# Tuning a minibinder against phosphoribosylglycinamide formyltransferase

The target, phosphoribosylglycinamide formyltransferase from Bacillota: MSKMVKAAVFASGTGSNFDVIMNTEDLACEITLLVCDNPEAQVIQKANKYGVAVFVFNPKDYPSKKAYEQQIVKKLQEAGISWIFLAGYMRIAGPVLLGAFENKIVNIHPSLLPAFPGKDAIGQAFKAGVKITGVTVHFIDEGIDTGPIIAQVPVTVLTGDTETELKERIQKTEHQLYPKVINQLIQAK

The starting 91-residue minibinder: DDFLDKLIDDVLEALKNDESEGIYAVYTVDKKGKLLYALPTTKGQWLASSSDDADKGPKKISNKEAIDIIEKARKKKNKIVVYADEDFLNR

Predicted structure:
């Protein structure tokens, strides 16, 4: 398969997974658009450095989620985007985005779903005192972290871990898993 | 599958005896690969999350509740995944 498949990354912050995706030599798709909901996010400068087009919006400038998702879908369609990879995107996908990209929106979540869904999954797992957590890559549906699971990798919580140490171990696993899953999804087509 | 059946028997026996040391978590998975329950352990207690109630987060459950979830999954021939330390796995 040629590298004709075009994908977008959505992010809200630092963009550590975006960095790893962009530095993956054998990535089976081309990342041609970054969508970011935070004009001050560090990921925007990273996208500029990689030469990736950016659509930045501020949700406060729109009357509704429907309104800004209509603009997002317009930008995605104009760029010929076939896949959306969420990587630290803090907005819940609404009906406009979901309807336009049914079964094409993928998320990475720092727990072994269904354990610890939603915000601060790493902190939830750490405070709960579990011995194992992990990383889940899944499709997005109407719920919070409820879409079909594509891949999971367990991550051990070590005796004496700080939350920061657990976060770093989980992030290392995310960085190994997400490019692999992206390639598997693109190549399965 | 004889190994998996023995492993599940060992987990159920550990739950019945309140001896869950070495077991990190049990996950149940339907025939299509969807995770149904996550049953992690913490400090002598079991937690449960269900895919149907995932937005509520994990809740504490009794050993009997954990047994019921695992036995129901086994009766339905759902896949059961056990995370445990090496000593438990080598029993």
């Amino acid at each position: 398969m040629s590298k004709m498949v075009k994908a977008a990354v959505f992010a809200s912050g630092t963009g550590s997974n975006f960095d790893v995706i962009m530095n993956t030599e054998d990535l089976a798709c081309e990342i041609t658009l970054l969508v970011c909901d935070n004009p001050e996010a560090q990921v925007i400068q990273k996208a500029n450095k990689y030469g990736v087009a950016v659509f930045v919006f501020n949700p406060k400038d729109y009357p509704s989620k429907k309104a800004y998702e209509q603009q997002i879908v317009k930008k995605l369609q104009e760029a010929g985007i076939s896949w959306i990879f969420l990587a630290g995107y803090m907005r819940i996908a609404g009906p406009v985005l979901l309807g336009a990209f049914e079964n094409k929106i993928v998320n990475i979540h720092p727990s072994l779903l269904p354990a610890f869904p939603g915000k601060d999954a790493i902190g939830q797992a750490f405070k709960a005192g579990v011995k194992i957590t992990g990383v889940t890559v899944h499709f997005i549906d109407e719920g919070i972290d409820t879409g079909p699971i594509i891949a999971q990798v367990p991550v051990t919580v070590l005796t004496g871990d700080t939350e920061t140490e657990l976060k770093e171990r989980i992030q290392k696993t995310e960085h190994q898993l997400y490019p692999k899953v992206i390639n598997q999804l693109i190549q399965a087509k | 599958d004889d190994f998996l059946d023995k492993l599940i028997d060992d987990v159920l026996e550990a739950l019945k005896n309140d001896e869950s040391e070495g077991i990190y978590a049990v996950y149940t998975v339907d025939k299509k690969g969807k995770l149904l329950y996550a049953l992690p352990t913490t400090k002598g207690q079991w937690l449960a999350s269900s895919s149907d109630d995932a937005d509520k987060g994990p809740k504490k459950i009794s050993n009997k509740e954990a047994i019921d979830i695992i036995e129901k999954a086994r009766k339905k021939k759902n896949k059961i995944v056990v995370y445990a330390d090496e000593d438990f796995l080598n029993r």

The site centres on the target's largely nonpolar L112–P117 loop and its A128–I132 stretch, with I149, Q152 and P154 nearby. Residues named here with numbers above 100 are the target's; the rest are the binder's.

Every structure and binding outcome below is computed, not measured. Each variant is compared with the parent sequence, the best design up to that point.

## 1. L39Q

Q: L39, on the binder's second strand, has no steady target contact. Does the L39Q variant lose affinity?

A: No, it gains predicted affinity and becomes the parent sequence. Q39 rests against V130 and hydrogen-bonds to the I132 backbone, which leucine's side chain cannot do. That bond probably helps, though nearby contacts also rearrange.

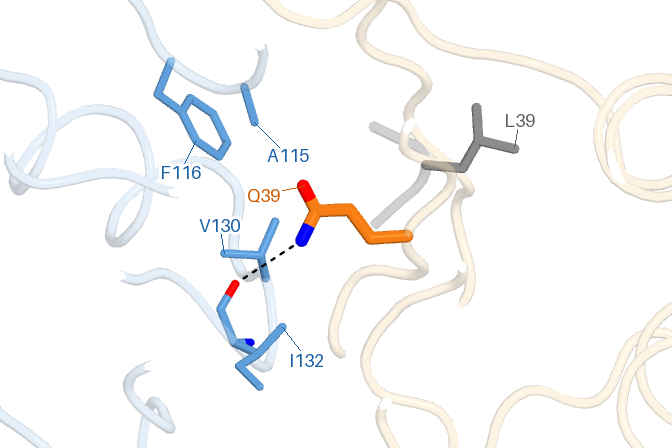
L39Q, with the old side chain gray, the new one orange, and target residues including V130 and I132 blue. Dashes in these pictures mark polar contacts in a single prediction; the description keeps to bonds found in a majority of the models.

## 2. S49T

Q: S49, on the third strand, contacts P114 and A115. How would you characterise the effect of S49T?

A: Very unfavourable: predicted binding suffers badly, and no reliable complex emerges. Threonine's extra methyl may be hard to accommodate in these surroundings.

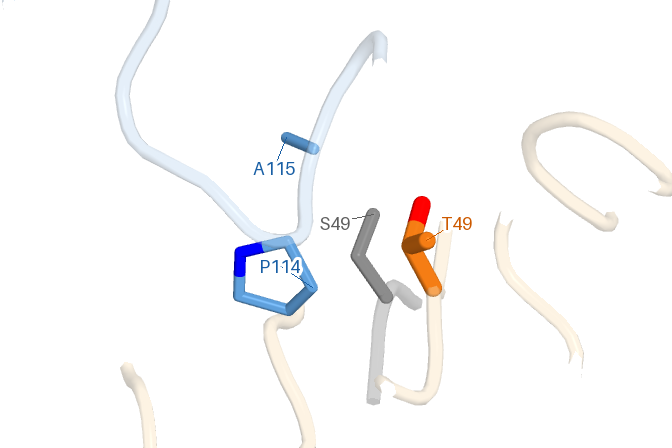
S49T beside target P114 and A115.

## 3. P40A

Q: P40, on the second strand, grazes V130 and K131. So, P40A: good idea or bad idea?

A: Neither, really. Predicted binding holds about steady, and the parent sequence stays. A40 forms a backbone hydrogen bond with K131, plausibly through the NH that proline lacks. Losses elsewhere, including the Y37 bond to Q152, may offset it.

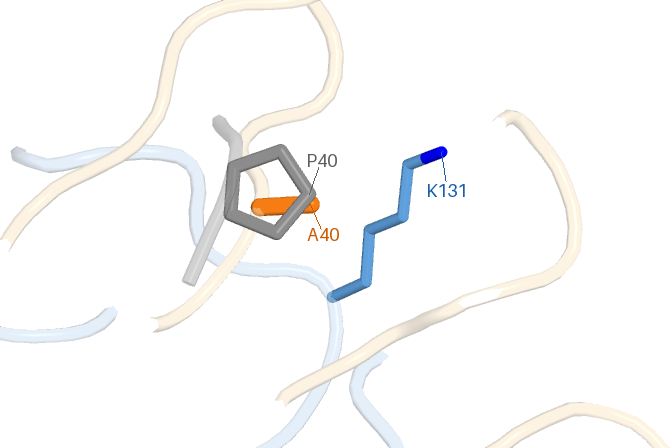
P40A beside target K131.

## 4. Y24G/A25L/T42Q/S49M

Q: On the first strand, Y24 lies against K131 and I132, and A25 brushes I132. Loop residue T42 bonds backbone to backbone with G129, and S49 meets P114 and A115. Is the effect of Y24G/A25L/T42Q/S49M positive, negative or null?

A: Negative, in the prediction. Q42 adds a bond to the V157 backbone, but G24 scarcely reaches I132 and M49 shifts to P117. Losing the aromatic ring may matter, though no substitution is isolated.

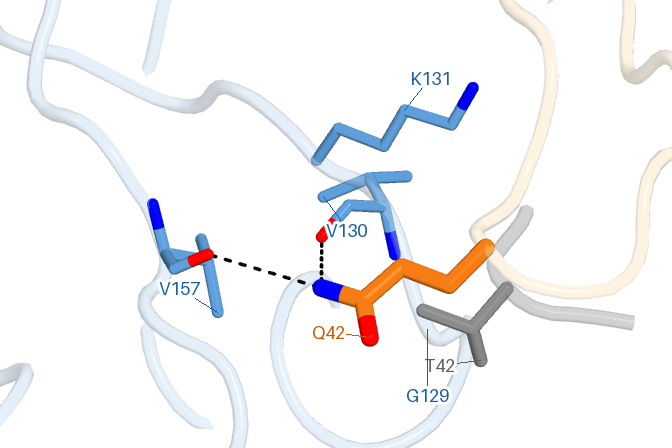
T42Q with target G129, V130, K131 and V157.

## 5. D55E

Q: Loop residue D55 has no lasting target contact. Which label fits D55E: beneficial, detrimental or neutral?

A: Neutral, as modelled, so it is not kept. The longer glutamate reaches I144 and bonds to its backbone, but these contacts bring no evident gain.

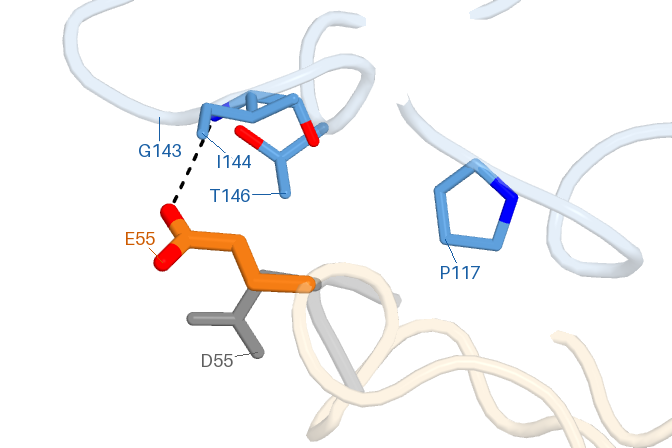
D55E near target P117, G143, I144 and T146.

## 6. T41G

Q: T41, on the second strand, sits against G129. Could you tell me whether T41G tends to improve or spoil binding?

A: It is predicted to spoil it severely, leaving no dependable pose. Glycine removes the side chain and may loosen the strand.

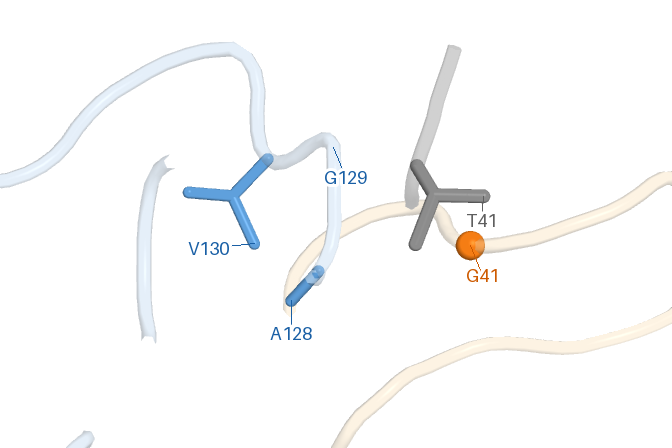
T41G overlaid on the parent's pose, with target A128, G129 and V130.

## 7. Y24S/A25D/T41I/S49Y

Q: Y24 touches K131 and I132, A25 grazes I132, T41 meets G129, and S49 contacts P114 and A115. Does Y24S/A25D/T41I/S49Y lose affinity?

A: Yes, predicted affinity falls steeply, and the binder cannot be placed reliably. A lost ring, a charge near I132 or crowding at position 49 could each contribute.

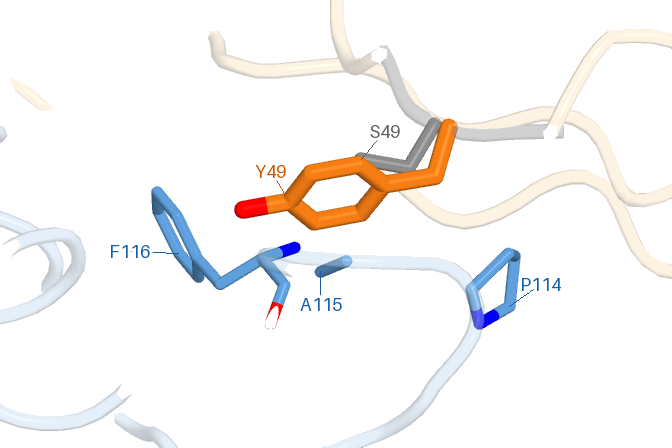
S49Y overlaid on the parent's pose, with target P114, A115 and F116.

## 8. Y83V

Q: Y83, on the fifth strand, covers I132 and P154. How would you characterise Y83V?

A: Unfavourable: modelled binding suffers. Valine only brushes I132 and appears too short to span this hydrophobic patch. The L35 contact with I149 also disappears.

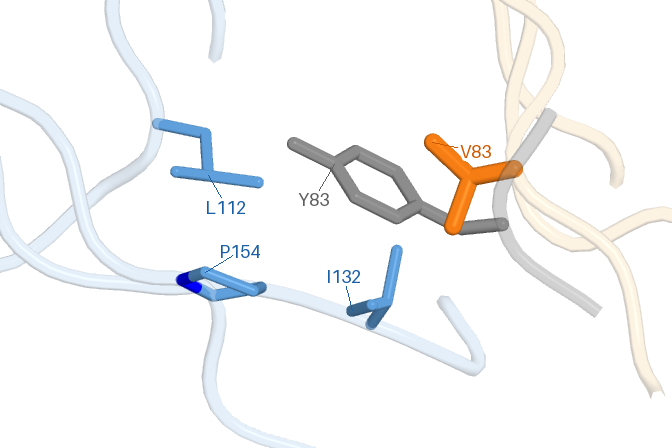
Y83V with target L112, I132 and P154.

## 9. Q39W

Q: Q39 touches V130 and bonds to the I132 backbone. Q39W: good idea or bad idea?

A: Bad idea; predicted binding drops sharply, with no trustworthy pose. The bulky indole probably cannot reproduce glutamine's hydrogen-bond geometry.

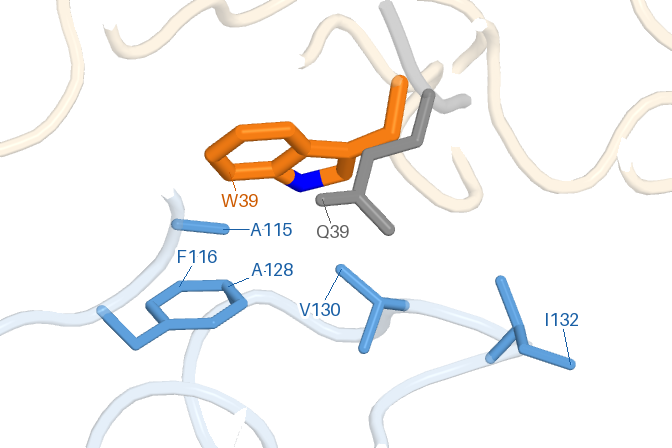
Q39W among target F116, V130 and I132.

## 10. Y24F/L35Y/Y37S/P58R

Q: Y24 contacts K131 and I132. On the second strand, L35 meets P114 and I149, while Y37 touches L112 and P114 and bonds to Q152. Loop residue P58 rests on F116. Is Y24F/L35Y/Y37S/P58R positive, negative or null?

A: Strongly negative by prediction, with no convincing complex. Disturbing several nonpolar contacts around the P114 loop is a plausible cause, but the substitutions cannot be separated.

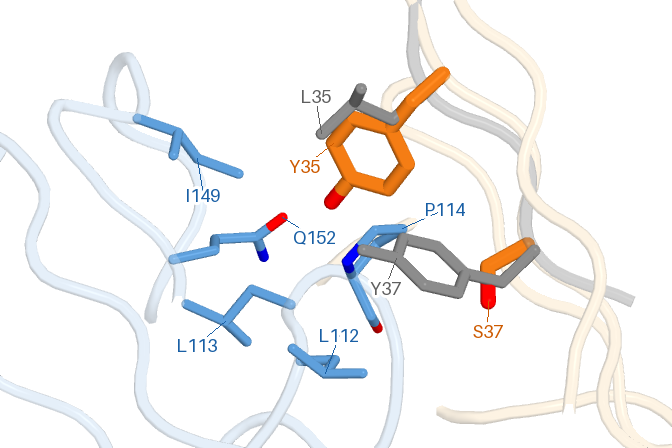
Y37S and L35Y overlaid on the parent's pose, with target L112, P114, I149 and Q152.

## 11. I23Q

Q: Loop residue I23 bonds to K131 through its backbone. Is I23Q beneficial, detrimental or neutral?

A: Highly detrimental in the model, which finds no reliable placement. Glutamine has the same backbone, so that contact does not explain the result.

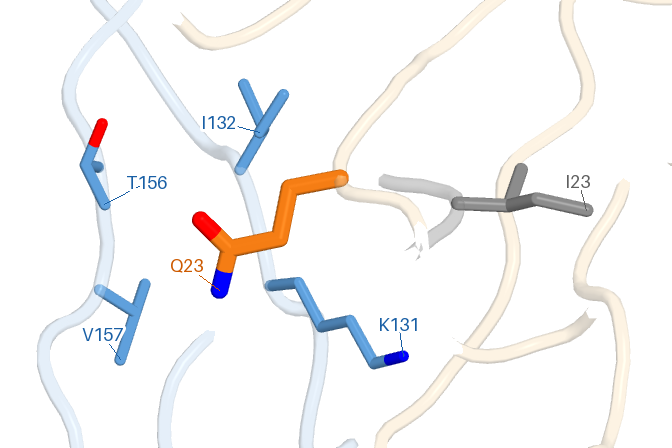
I23Q near target K131, I132, T156 and V157.

## 12. Q39V

Q: Q39 contacts V130 and the I132 backbone. Could you tell me whether Q39V improves or spoils binding?

A: It spoils predicted binding badly, and the pose becomes uncertain. Valine's side chain cannot hydrogen-bond, which again suggests that the amide matters.

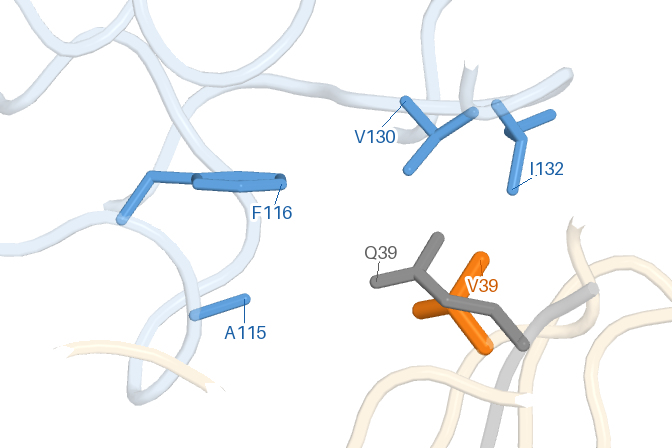
Q39V with target A115, F116, V130 and I132.

## 13. G57V

Q: Loop residue G57 lightly touches P117. Does G57V lose affinity?

A: Yes, a great deal of predicted affinity is lost, along with any clear pose. The loop may need glycine's small size or unusual backbone angles.

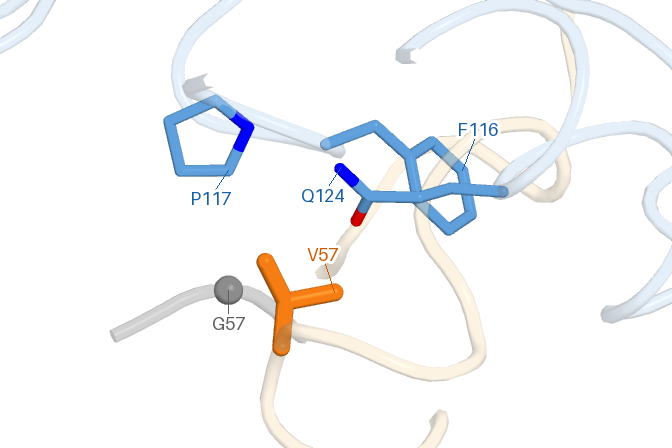
G57V overlaid on the parent's pose, with target F116, P117 and Q124.

## 14. Y27L/Y37L/P40A/S49T

Q: Y27, on the first strand, has no steady contact. Y37 meets L112, P114 and Q152, P40 grazes V130 and K131, and S49 touches P114 and A115. How would you characterise Y27L/Y37L/P40A/S49T?

A: Very favourable: predicted binding improves greatly, and this becomes the parent sequence. L27 skims P114 and Q152, L37 keeps L112 and P114, A40 pairs with the K131 backbone, and T49 keeps P114 and A115. A54 gains P114 and P117.

Alone, P40A is neutral and S49T very damaging in the predictions, so context matters. Perhaps the smaller leucines let the sheet settle in a way that accommodates threonine, but no single substitution can take the credit.

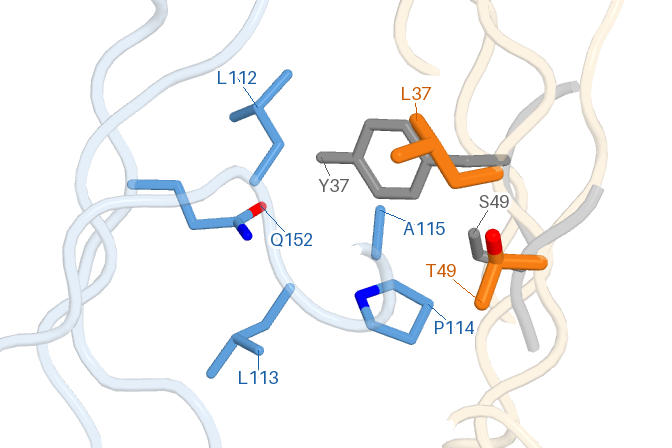
Y37L and S49T with target L112, P114, A115 and Q152.

## 15. Y24I/L35F/L37W/T49I

Q: Y24 lies against K131 and I132, while L35, L37 and T49 all touch P114. Y24I/L35F/L37W/T49I: good idea or bad idea?

A: Bad idea; computed binding plunges, without a credible pose. Three larger side chains may overcrowd P114, although Y24I could also contribute.

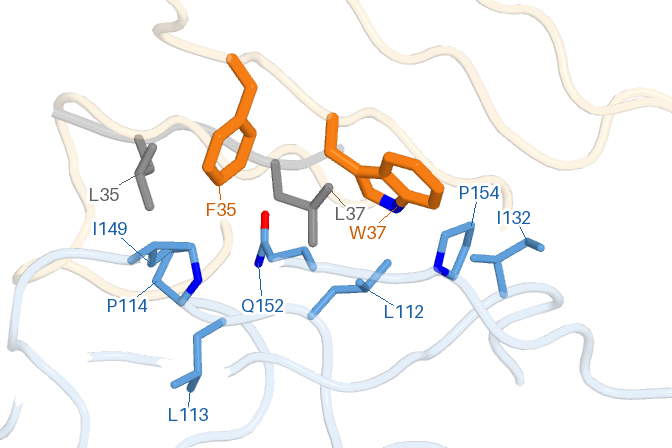
L37W and L35F with target L112, P114 and I149.

## 16. A54I

Q: Loop residue A54 contacts P114 and P117. Is the effect of A54I positive, negative or null?

A: Negative, as predicted. I54 keeps both prolines and adds T146, but P58 loses F116. The extra bulk may displace the binder's loop.

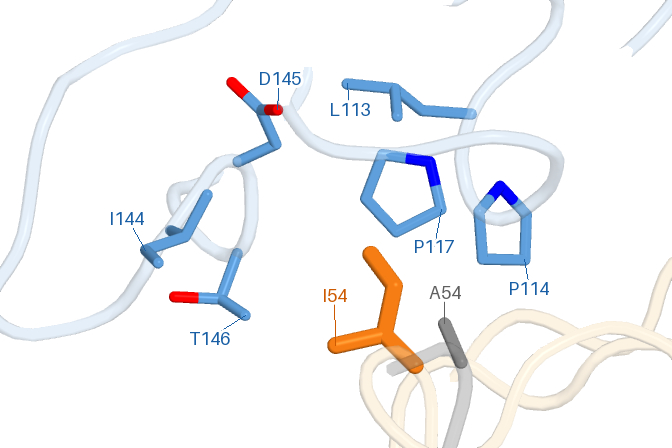
A54I with target P114, P117 and T146.

## 17. Q39I

Q: Q39 still touches V130 and bonds to the I132 backbone. Is Q39I beneficial, detrimental or neutral?

A: Detrimental to predicted binding. Isoleucine keeps V130 but loses the hydrogen bond, suggesting that nonpolar contact alone does not replace it.

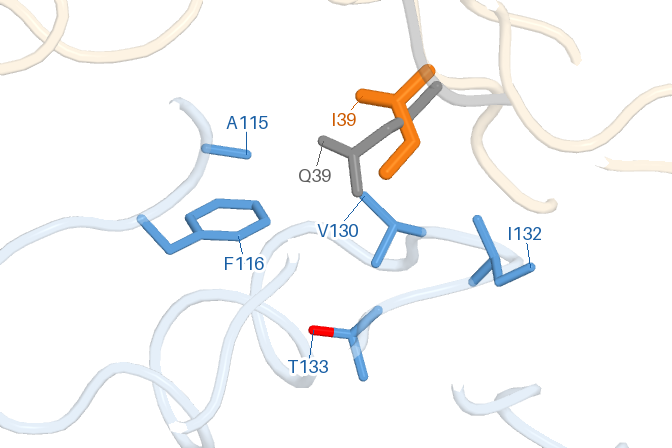
Q39I with target V130, I132 and T133.

## 18. Y24E/L47F/S50I/A54M

Q: Y24 meets K131 and I132, and A54 meets P114 and P117. On the third strand, L47 brushes A128 and V130, and S50 grazes P114. Could you tell me whether Y24E/L47F/S50I/A54M improves or spoils binding?

A: It is expected to spoil it severely. E24 and I50 keep the same neighbours, F47 loses steady contact, and M54 adds D145 and T146. These contacts do not explain so large a drop.

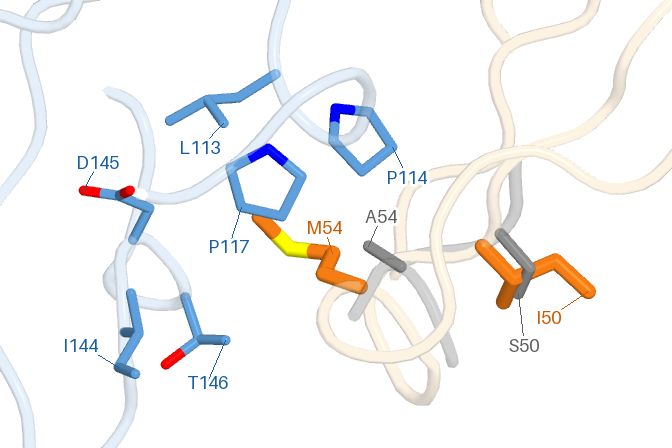
A54M and S50I with target P114, P117, D145 and T146.

## What the target wants

The best design is variant 14, carrying Y27L/Y37L/L39Q/P40A/S49T. It is predicted to bind far better than the start, with a confidently modelled interface.

Its sequence: DDFLDKLIDDVLEALKNDESEGIYAVLTVDKKGKLLLAQATTKGQWLATSSDDADKGPKKISNKEAIDIIEKARKKKNKIVVYADEDFLNR

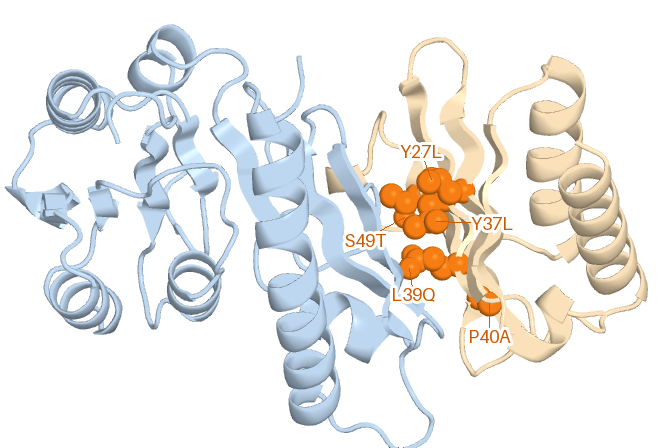
The final complex, with the target pale blue, the binder pale orange and the substituted side chains as orange spheres.

Along the target's G129–I132 stretch, the predictions favour hydrogen bonds to the backbone, from the binder's Q39 side chain and the backbones of A40 and T42. Glutamine at 39 outperforms leucine, valine, isoleucine and tryptophan. They also favour keeping T41 against G129 and the large Y83 over L112, I132 and P154. Y24 covers K131 and I132, though it is never tested alone.

Around the target's P114 loop, they favour modest side chains: leucines at 27, 35 and 37, alanine at 54, and P58 against F116. Threonine at 49 is supported only alongside Y27L/Y37L/P40A.

They disfavour extra bulk at 54 or 57, glycine at 41, glutamine at 23 and valine at 83. Reaching additional target residues is not, by itself, enough to improve predicted binding.